# Single mutations in a nanobody against a DUF4136 protein

A site that mixes aromatic, aliphatic and charged side chains poses a problem of balance: a binder has to cover the nonpolar surface while giving the nearby polar groups partners to replace the water they lose. The site examined here, on a DUF4136 domain-containing protein from Pseudomonadota, was of this kind. All structures and binding outcomes below were predicted by computer, and none was measured.

Target sequence: MRRHVKALLMVAASALLASCATDKMRSKETLLTDTLRSYASTIRWGAVENAQAFIDPKVLAEHPPSTLELERFKQVQITGYNEQPALPVGDNEVRQTVEISLVNVNTQAARSVIDRQTWRYDEEAKRWWLMTGLPVITQAQ

Starting nanobody (VHH): QLQLVESGGGLVQAGGSMRLSCAASRNVASFYVGWHRQAPGKQRELVAKIYYKSTIYADSVKGRFTISRDNTKNTVYLQMNSLKVEDTAVYYCAAWTPSSAKEYWGQGTQVTVSS

Co-folded model of the target and the binder:
């Protein structure tokens, strides 16, 4: 009697823990998808000041966008954001390569740049942070 | 919630003109609003975008297309002049603002330019 009740409770507790781990893993994957989509929209629509909110707080504090970098964003409008599939690099890190199409607002000259992004999951904050900062929009390579 | 409905598409001869309308279900004065198009077998591409007084155009339509809006009618327009066969596509209206959780898209309107 007592051994069967203890065994049943351990099985039930194990099932609950497995269910919680599965739910957290799906949540983390869903959050990544939503984060990447929100970032893509923010960049594609040219809301660069809002894009800074995606940057890891330590990265942003140590490497704030320069005045020149921010001024360059005012000189362009984004016309395309072409994502490659996000590639896991570990449990809490994903890399994504994006081709960003740009138009200079004064000359209307069009060009593209490659933005190689690293995203890390912060277990404490329950957020994915951009580790690589804003796109570098200098001359295309 | 924001709903976008495109209208004004149809058949037009090359060299002709057409005006598309995007009626929004509520005020979009603070939104980025854009026209995109998708031709058969091609990816969707930006045609024109407006945010307050700032406008931008794809290279392929510069000087021929003009985006504008009338905030009193919650409507954004695309005036298309000197139309080419290459302009044949389904044209979509889209809107976005940083305070929004998502982009809003219309169902599209067909534009067909015959030679």
């Amino acid at each position: 009697m007592r051994r069967h009740v203890k065994a049943l409770l351990m099985v039930a507790a194990s099932a609950l823990l497995a269910s919680c781990a599965t739910d957290k893993m799906r949540s983390k994957e869903t959050l990544l998808t939503d984060t990447l989509r929100s970032y893509a929209s923010t960049i594609r629509w040219g809301a660069v000041e809002n894009a800074q909110a995606f940057i890891d707080p330590k990265v942003l504090a140590e490497h704030p966008p320069s005045t020149l970098e921010l001024e360059r964003f005012k000189q362009v409008q984004i016309t395309g954001y072409n994502e490659q599939p996000a590639l896991p690099v570990g449990d809490n890190e994903v890399r994504q390569t994006v081709e960003i199409s740009l138009v200079n607002v004064n000359t209307q000259a069009a060009r593209s740049v490659i933005d190689r992004q690293t995203w890390r999951y912060d277990e404490e904050a329950k957020r994915w942070w951009l580790m690589t900062g804003l796109p570098v929009i200098t001359q295309a390579q | 919630q924001l709903q976008l409905v495109e209208s004004g598409g149809g058949l037009v001869q090359a060299g002709g003109s057409m005006r598309l309308s995007c009626a929004a279900s509520r005020n979009v004065a603070s939104f980025y609003v854009g026209w995109h198009r998708q031709a058969p077998g091609k990816q969707r591409e930006l045609v024109a975008k407006i945010y307050y007084k700032s406008t931008i155009y794809a290279d392929s339509v510069k000087g021929r297309f003009t985006i504008s809006r009338d905030n009193t009618k919650n409507t954004v327009y695309l005036q298309m002049n000197s139309l080419k066969v290459e302009d044949t596509a389904v044209y979509y209206c889209a809107a976005w603002t940083p305070s929004s959780a998502k982009e809003y898209w219309g169902q599209g309107t067909q534009v067909t330019v015959s030679s």

Residues were numbered sequentially along each chain, not by an antibody scheme. In the starting design, binder residues from all three CDRs gathered around target W45, on a helix that also carried S41, T42 and R44. CDR2 also reached target strand residues Q77 and V103. Each round tested one mutation against the template, meaning the best design so far.

## Round 1: I56F

With I56F in CDR2, predicted binding was much stronger. The isoleucine had rested against target Q77 and V103. Phenylalanine kept those contacts and extended to target V105, while binder D59 came to lie against target Q108. The broad ring probably covered the nonpolar valine patch more completely. This variant became the template.

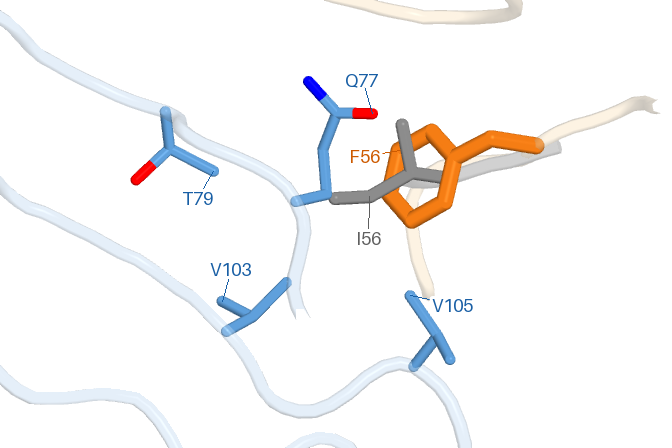
I56F beside target Q77, T79, V103 and V105, with the old side chain in gray, the new one in orange and target residues in blue. Dashes in these pictures mark polar contacts in a single prediction; only those that persist from model to model count as bonds in the text.

## Round 2: A94Y

The CDR3 mutation A94Y was expected to hurt badly. The alanine methyl group had sat directly against target W45, and with tyrosine the nanobody could not be placed reliably on the target. A phenol ring was probably too bulky for the space beside the indole. A94 was retained.

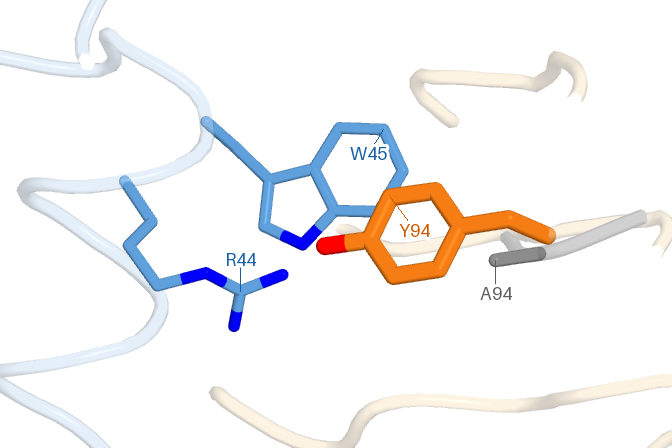
A94Y laid onto the template's pose, with target R44 and W45.

## Round 3: F56L

F56L gave much weaker predicted binding. Whereas the CDR2 phenylalanine had spanned target Q77, V103 and V105, leucine only grazed Q77. Binder K49 also lost its hydrogen bond to Q77, and binder E103 its packing against target S41. Hydrophobicity alone appeared insufficient without the reach and flat face of the ring, and F56 stayed.

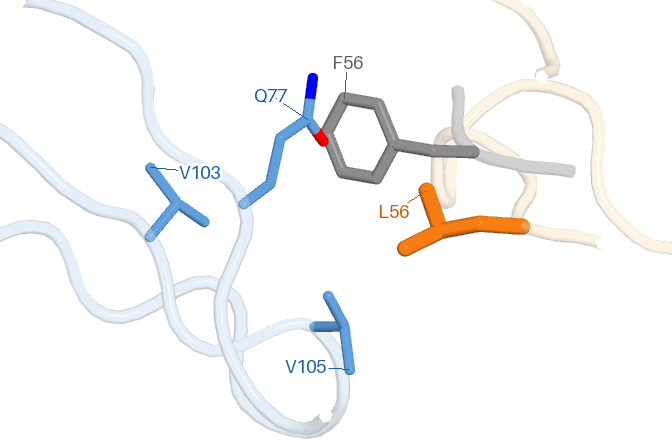
F56L with target Q77, V103 and V105.

## Round 4: W96R

The W96R variant was expected to be a much weaker binder. This CDR3 tryptophan had lain across target S41, T42, W45 and A47, but no dependable binding arrangement emerged with arginine. A flexible cation was probably a poor substitute for a ring on this uncharged patch, and the template kept W96.

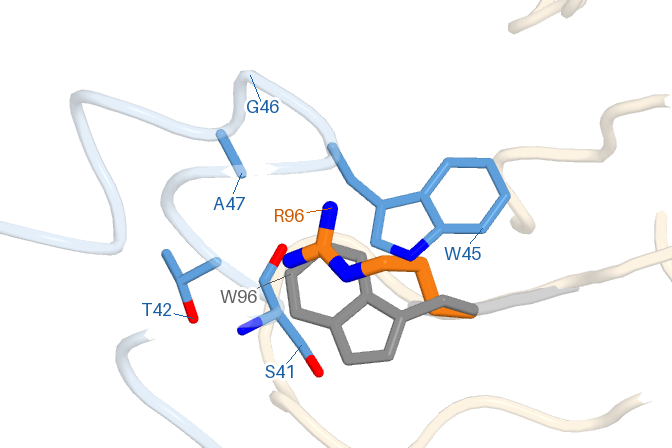
W96R superimposed on the template's pose, with target S41, T42, W45, G46 and A47.

## Round 5: K49R

Predicted binding became much weaker with K49R in CDR2. In the template, lysine lay against target W45 and hydrogen-bonded to the W45 backbone and to target Q77. Arginine preserved all of this and added a hydrogen bond to the backbone of target R44, so the contacts did not explain the result. The larger guanidinium group may have been harder to accommodate. Lysine was kept.

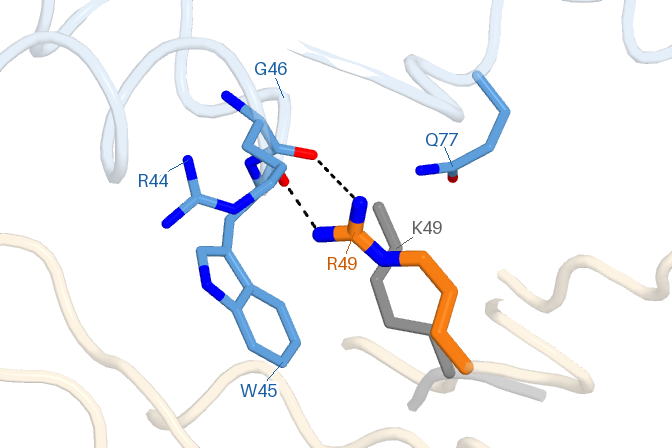
K49R with target R44, W45, G46 and Q77.

## Round 6: P98E

P98E, in CDR3, was expected to hurt greatly. Proline had rested on target N50. The variant adopted a different pose, in which glutamate touched target Q75, V76 and N104, hydrogen-bonded to N104, and made a salt bridge and a backbone hydrogen bond with target R111. These interactions belonged to another binding mode and could not be read as additions to the old one. Proline, which may have helped shape the loop, remained in the template.

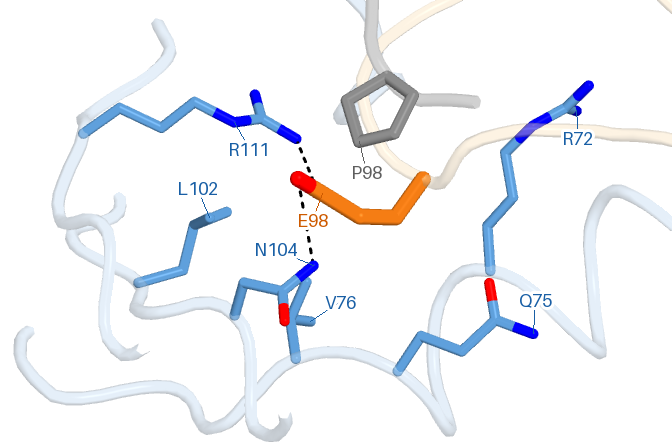
P98E with the old binder laid onto the new pose, near target Q75, V76, N104 and R111.

## Round 7: V33Y

The CDR1 mutation V33Y made predicted binding much weaker. Valine and tyrosine each made only marginal contact with target W45, but other contacts moved. Binder K49 exchanged its hydrogen bond to the W45 backbone for bonds to the backbones of target R44 and I78. Binder F56 gained target T79 and lost V105, and binder L46 left target Q77. The added bulk seemed to disturb the interface indirectly, and the mutation was dropped.

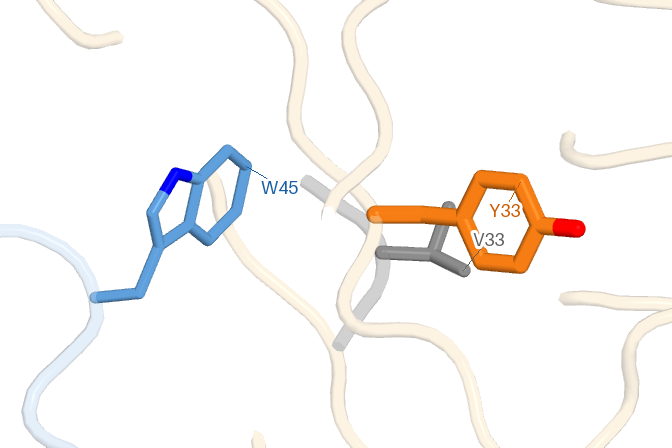
V33Y with target W45.

## Round 8: F56V

With F56V, the nanobody was expected to be a much weaker binder. Valine retained target Q77 but not V103 or V105, probably because it was too short. Binder L46 and K49 lost their contacts with Q77, and binder D59 parted from target Q108. New hydrogen bonds, from K49 to the target R44 backbone and from binder K62 to Q108, apparently did not compensate. The template was unchanged.

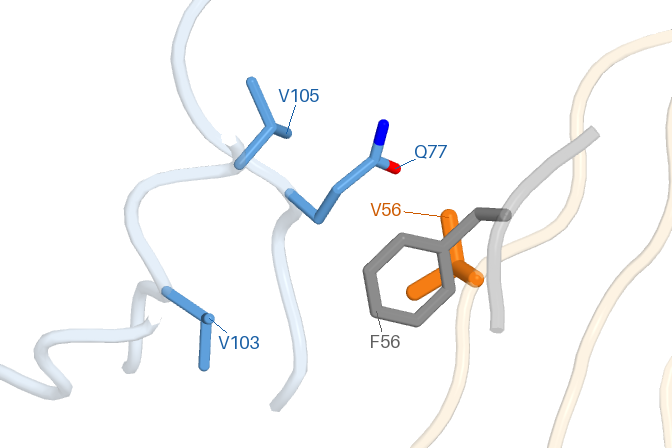
F56V beside target Q77, V103 and V105.

## Round 9: F56Q

F56Q was expected to hurt severely. Of the ring's target partners, glutamine kept only Q77, and the pose shifted. Binder K49 no longer hydrogen-bonded to Q77, and binder E103 lost its packing against target S41 and W45. A polar amide was presumably ill suited to covering the target's valines, and it was not adopted.

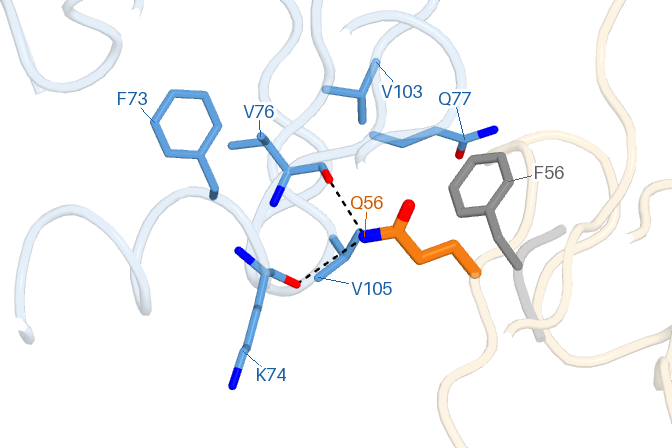
F56Q with target F73, K74, V76, Q77, V103 and V105.

## Round 10: E103Y

Predicted binding was much weaker for E103Y in CDR3. Glutamate had formed a salt bridge with target R44, and had both hydrogen-bonded to and packed against target S41 and W45. The tyrosine variant had no trustworthy pose. Charge and size changed together, so this round could not separate their effects. E103 stayed.

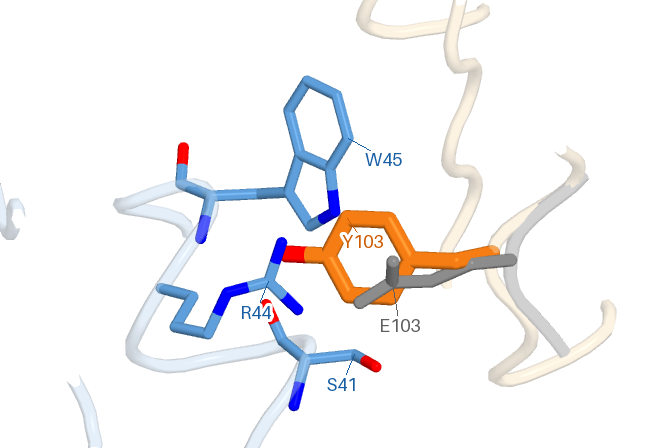
E103Y laid onto the template's pose, with target S41, R44 and W45.

## Round 11: F56T

The F56T variant was expected to be a far weaker binder. Threonine touched target Q77 but left V103 and V105, while Q77 lost its packing with binder L46 and its hydrogen bond with binder K49. Like leucine, valine and glutamine, it failed to cover the valine patch, which supported that coverage as the role of the ring. F56 was again retained.

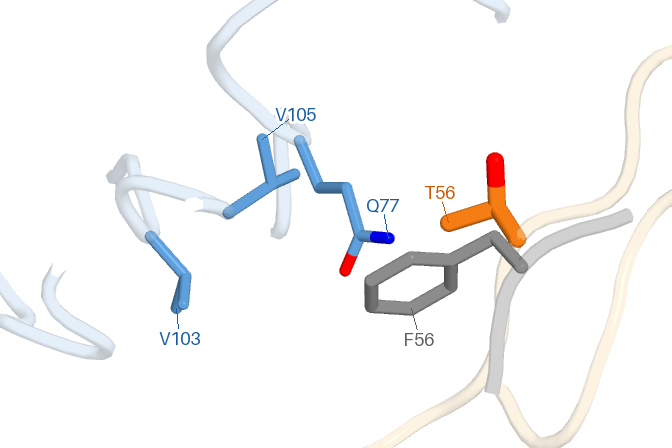
F56T next to target Q77, V103 and V105.

## Round 12: Y32M

Y32M in CDR1 led to much weaker predicted binding. Tyrosine had contacted target W45 and A47, whereas methionine reached only W45. Target S41 gained hydrogen bonds with binder W96 and the A101 backbone but lost its bond with E103. Binder F56 also separated from target V103, and binder P98 from target N50. The rigid ring may have seated the nanobody better than a flexible thioether could, and the template kept Y32.

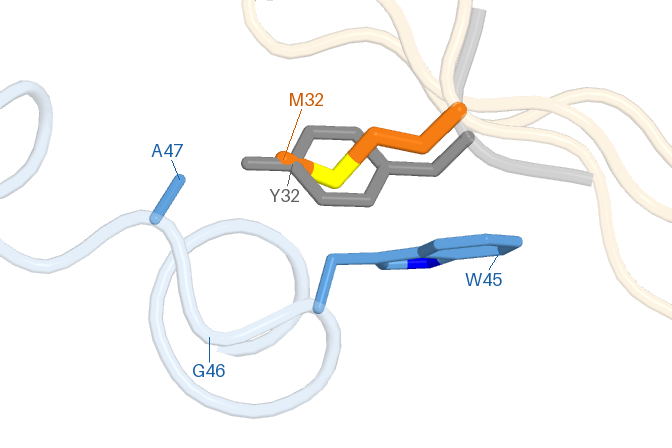
Y32M with target W45, G46 and A47.

## Round 13: G34S

G34S, in CDR1, was expected to hurt, clearly but not severely. Glycine had only brushed target W45. Serine packed against it, while binder E103 lost its packing against target S41. One possible cost was placing a hydroxyl beside the indole without a hydrogen bond to the target. Glycine was kept.

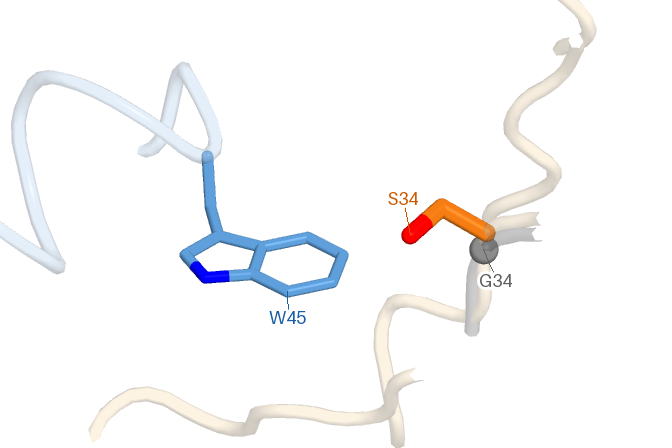
G34S with target W45.

## Round 14: E103Q

With E103Q, predicted binding was far weaker. Glutamate had engaged target S41, R44 and W45, but the glutamine variant could not be positioned with confidence. Because glutamine was nearly the same size and could still form hydrogen bonds, this result pointed to the negative charge, and its pairing with R44, as the likely requirement. The template retained E103.

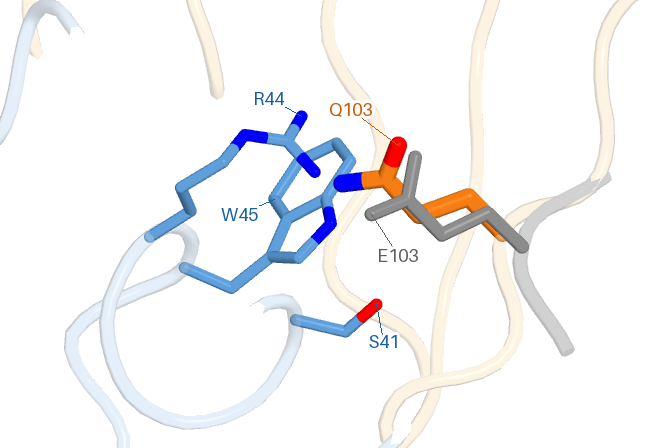
E103Q superimposed on the template's pose, with target S41, R44 and W45.

## Round 15: G34A

G34A left predicted binding essentially unchanged. Alanine turned glycine's glancing contact with target W45 into direct packing, without evident benefit. There appeared to be room for a methyl group, suggesting that serine's penalty came from the polarity or extra bulk of its hydroxyl. The template kept G34.

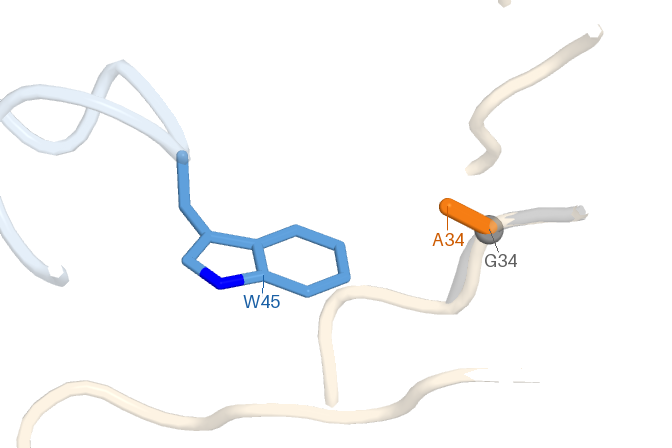
G34A beside target W45.

## Round 16: T97D

The CDR3 mutation T97D was expected to help. Neither threonine nor aspartate made a persistent contact with the target, but their neighbors rearranged. Binder W96 and the A101 backbone gained hydrogen bonds to target S41, and A101 settled against target S38. Meanwhile, binder P98 lost its packing against target N50, and binder E103 lost its hydrogen bond to S41 and its packing against target W45.

Aspartate may have favored a better-fitting loop conformation. However, a similar exchange at S41 had accompanied Y32M, so those hydrogen bonds alone did not account for the gain. I56F+T97D became the template.

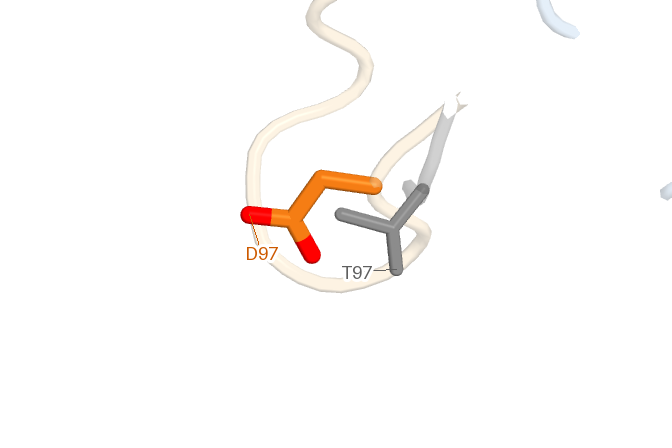
T97D, with no target residue close enough to be drawn.

## Round 17: W96F

W96F made predicted binding stronger. Phenylalanine kept tryptophan's packing against target S41, T42 and W45, while giving up the contact with target A47 and the hydrogen bond to S41. The backbone hydrogen bond of binder A101 moved from S41 to target S38. Together with W96R, this suggested that the position called for an aromatic face, and that the smaller ring let CDR3 fit the helix better. The mutation was carried forward.

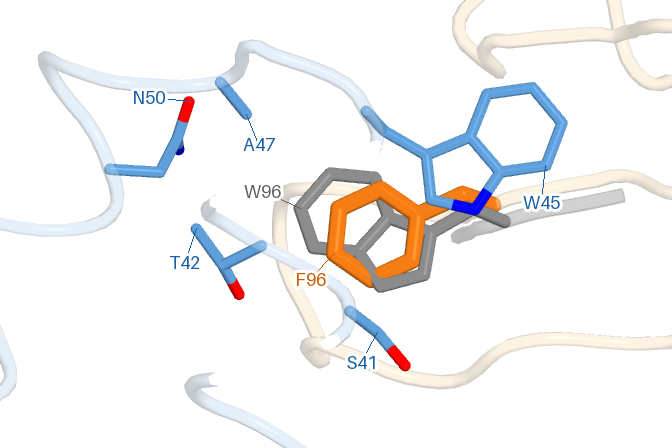
W96F with target S41, T42, W45, A47 and N50.

## The combined design: I56F+W96F+T97D

The best design overall carried I56F+W96F+T97D. It was expected to be a much stronger binder than the starting nanobody, and its interface was predicted with confidence.

Final sequence: QLQLVESGGGLVQAGGSMRLSCAASRNVASFYVGWHRQAPGKQRELVAKIYYKSTFYADSVKGRFTISRDNTKNTVYLQMNSLKVEDTAVYYCAAFDPSSAKEYWGQGTQVTVSS

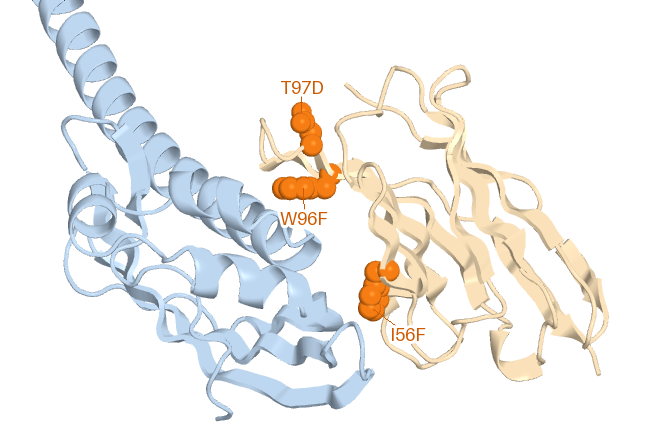
The whole final complex, with the target in pale blue, the binder in pale orange and the side chains that differ from the start as orange spheres.

## What the predictions favored against this target

The predictions favored a binder that surrounded target W45 while also covering the neighboring strands. On the strands, binder position 56 did best with phenylalanine, the only residue tried that spanned target Q77, V103 and V105. On the helix, binder position 96 favored an aromatic ring against target S41, T42 and W45, with phenylalanine ahead of tryptophan when D97 was present. Around W45, the preferred binder residues were tyrosine at 32, lysine at 49, alanine at 94, and glycine or alanine at 34. A negatively charged glutamate at binder position 103 paired with target R44, and aspartate at 97 and proline at 98 were favored, possibly for their influence on CDR3 shape.

The predictions argued against smaller or polar side chains at binder position 56, tyrosine's bulk at 33 or 94, methionine at 32, serine at 34, arginine at 49 or 96, glutamate at 98, and removal of the charge at 103. Extra hydrogen bonds were no reliable guide, as several variants gained them while predicted binding weakened. The favored design combined well-fitted aromatic rings, small residues where space seemed tight, and an intact salt bridge to target R44.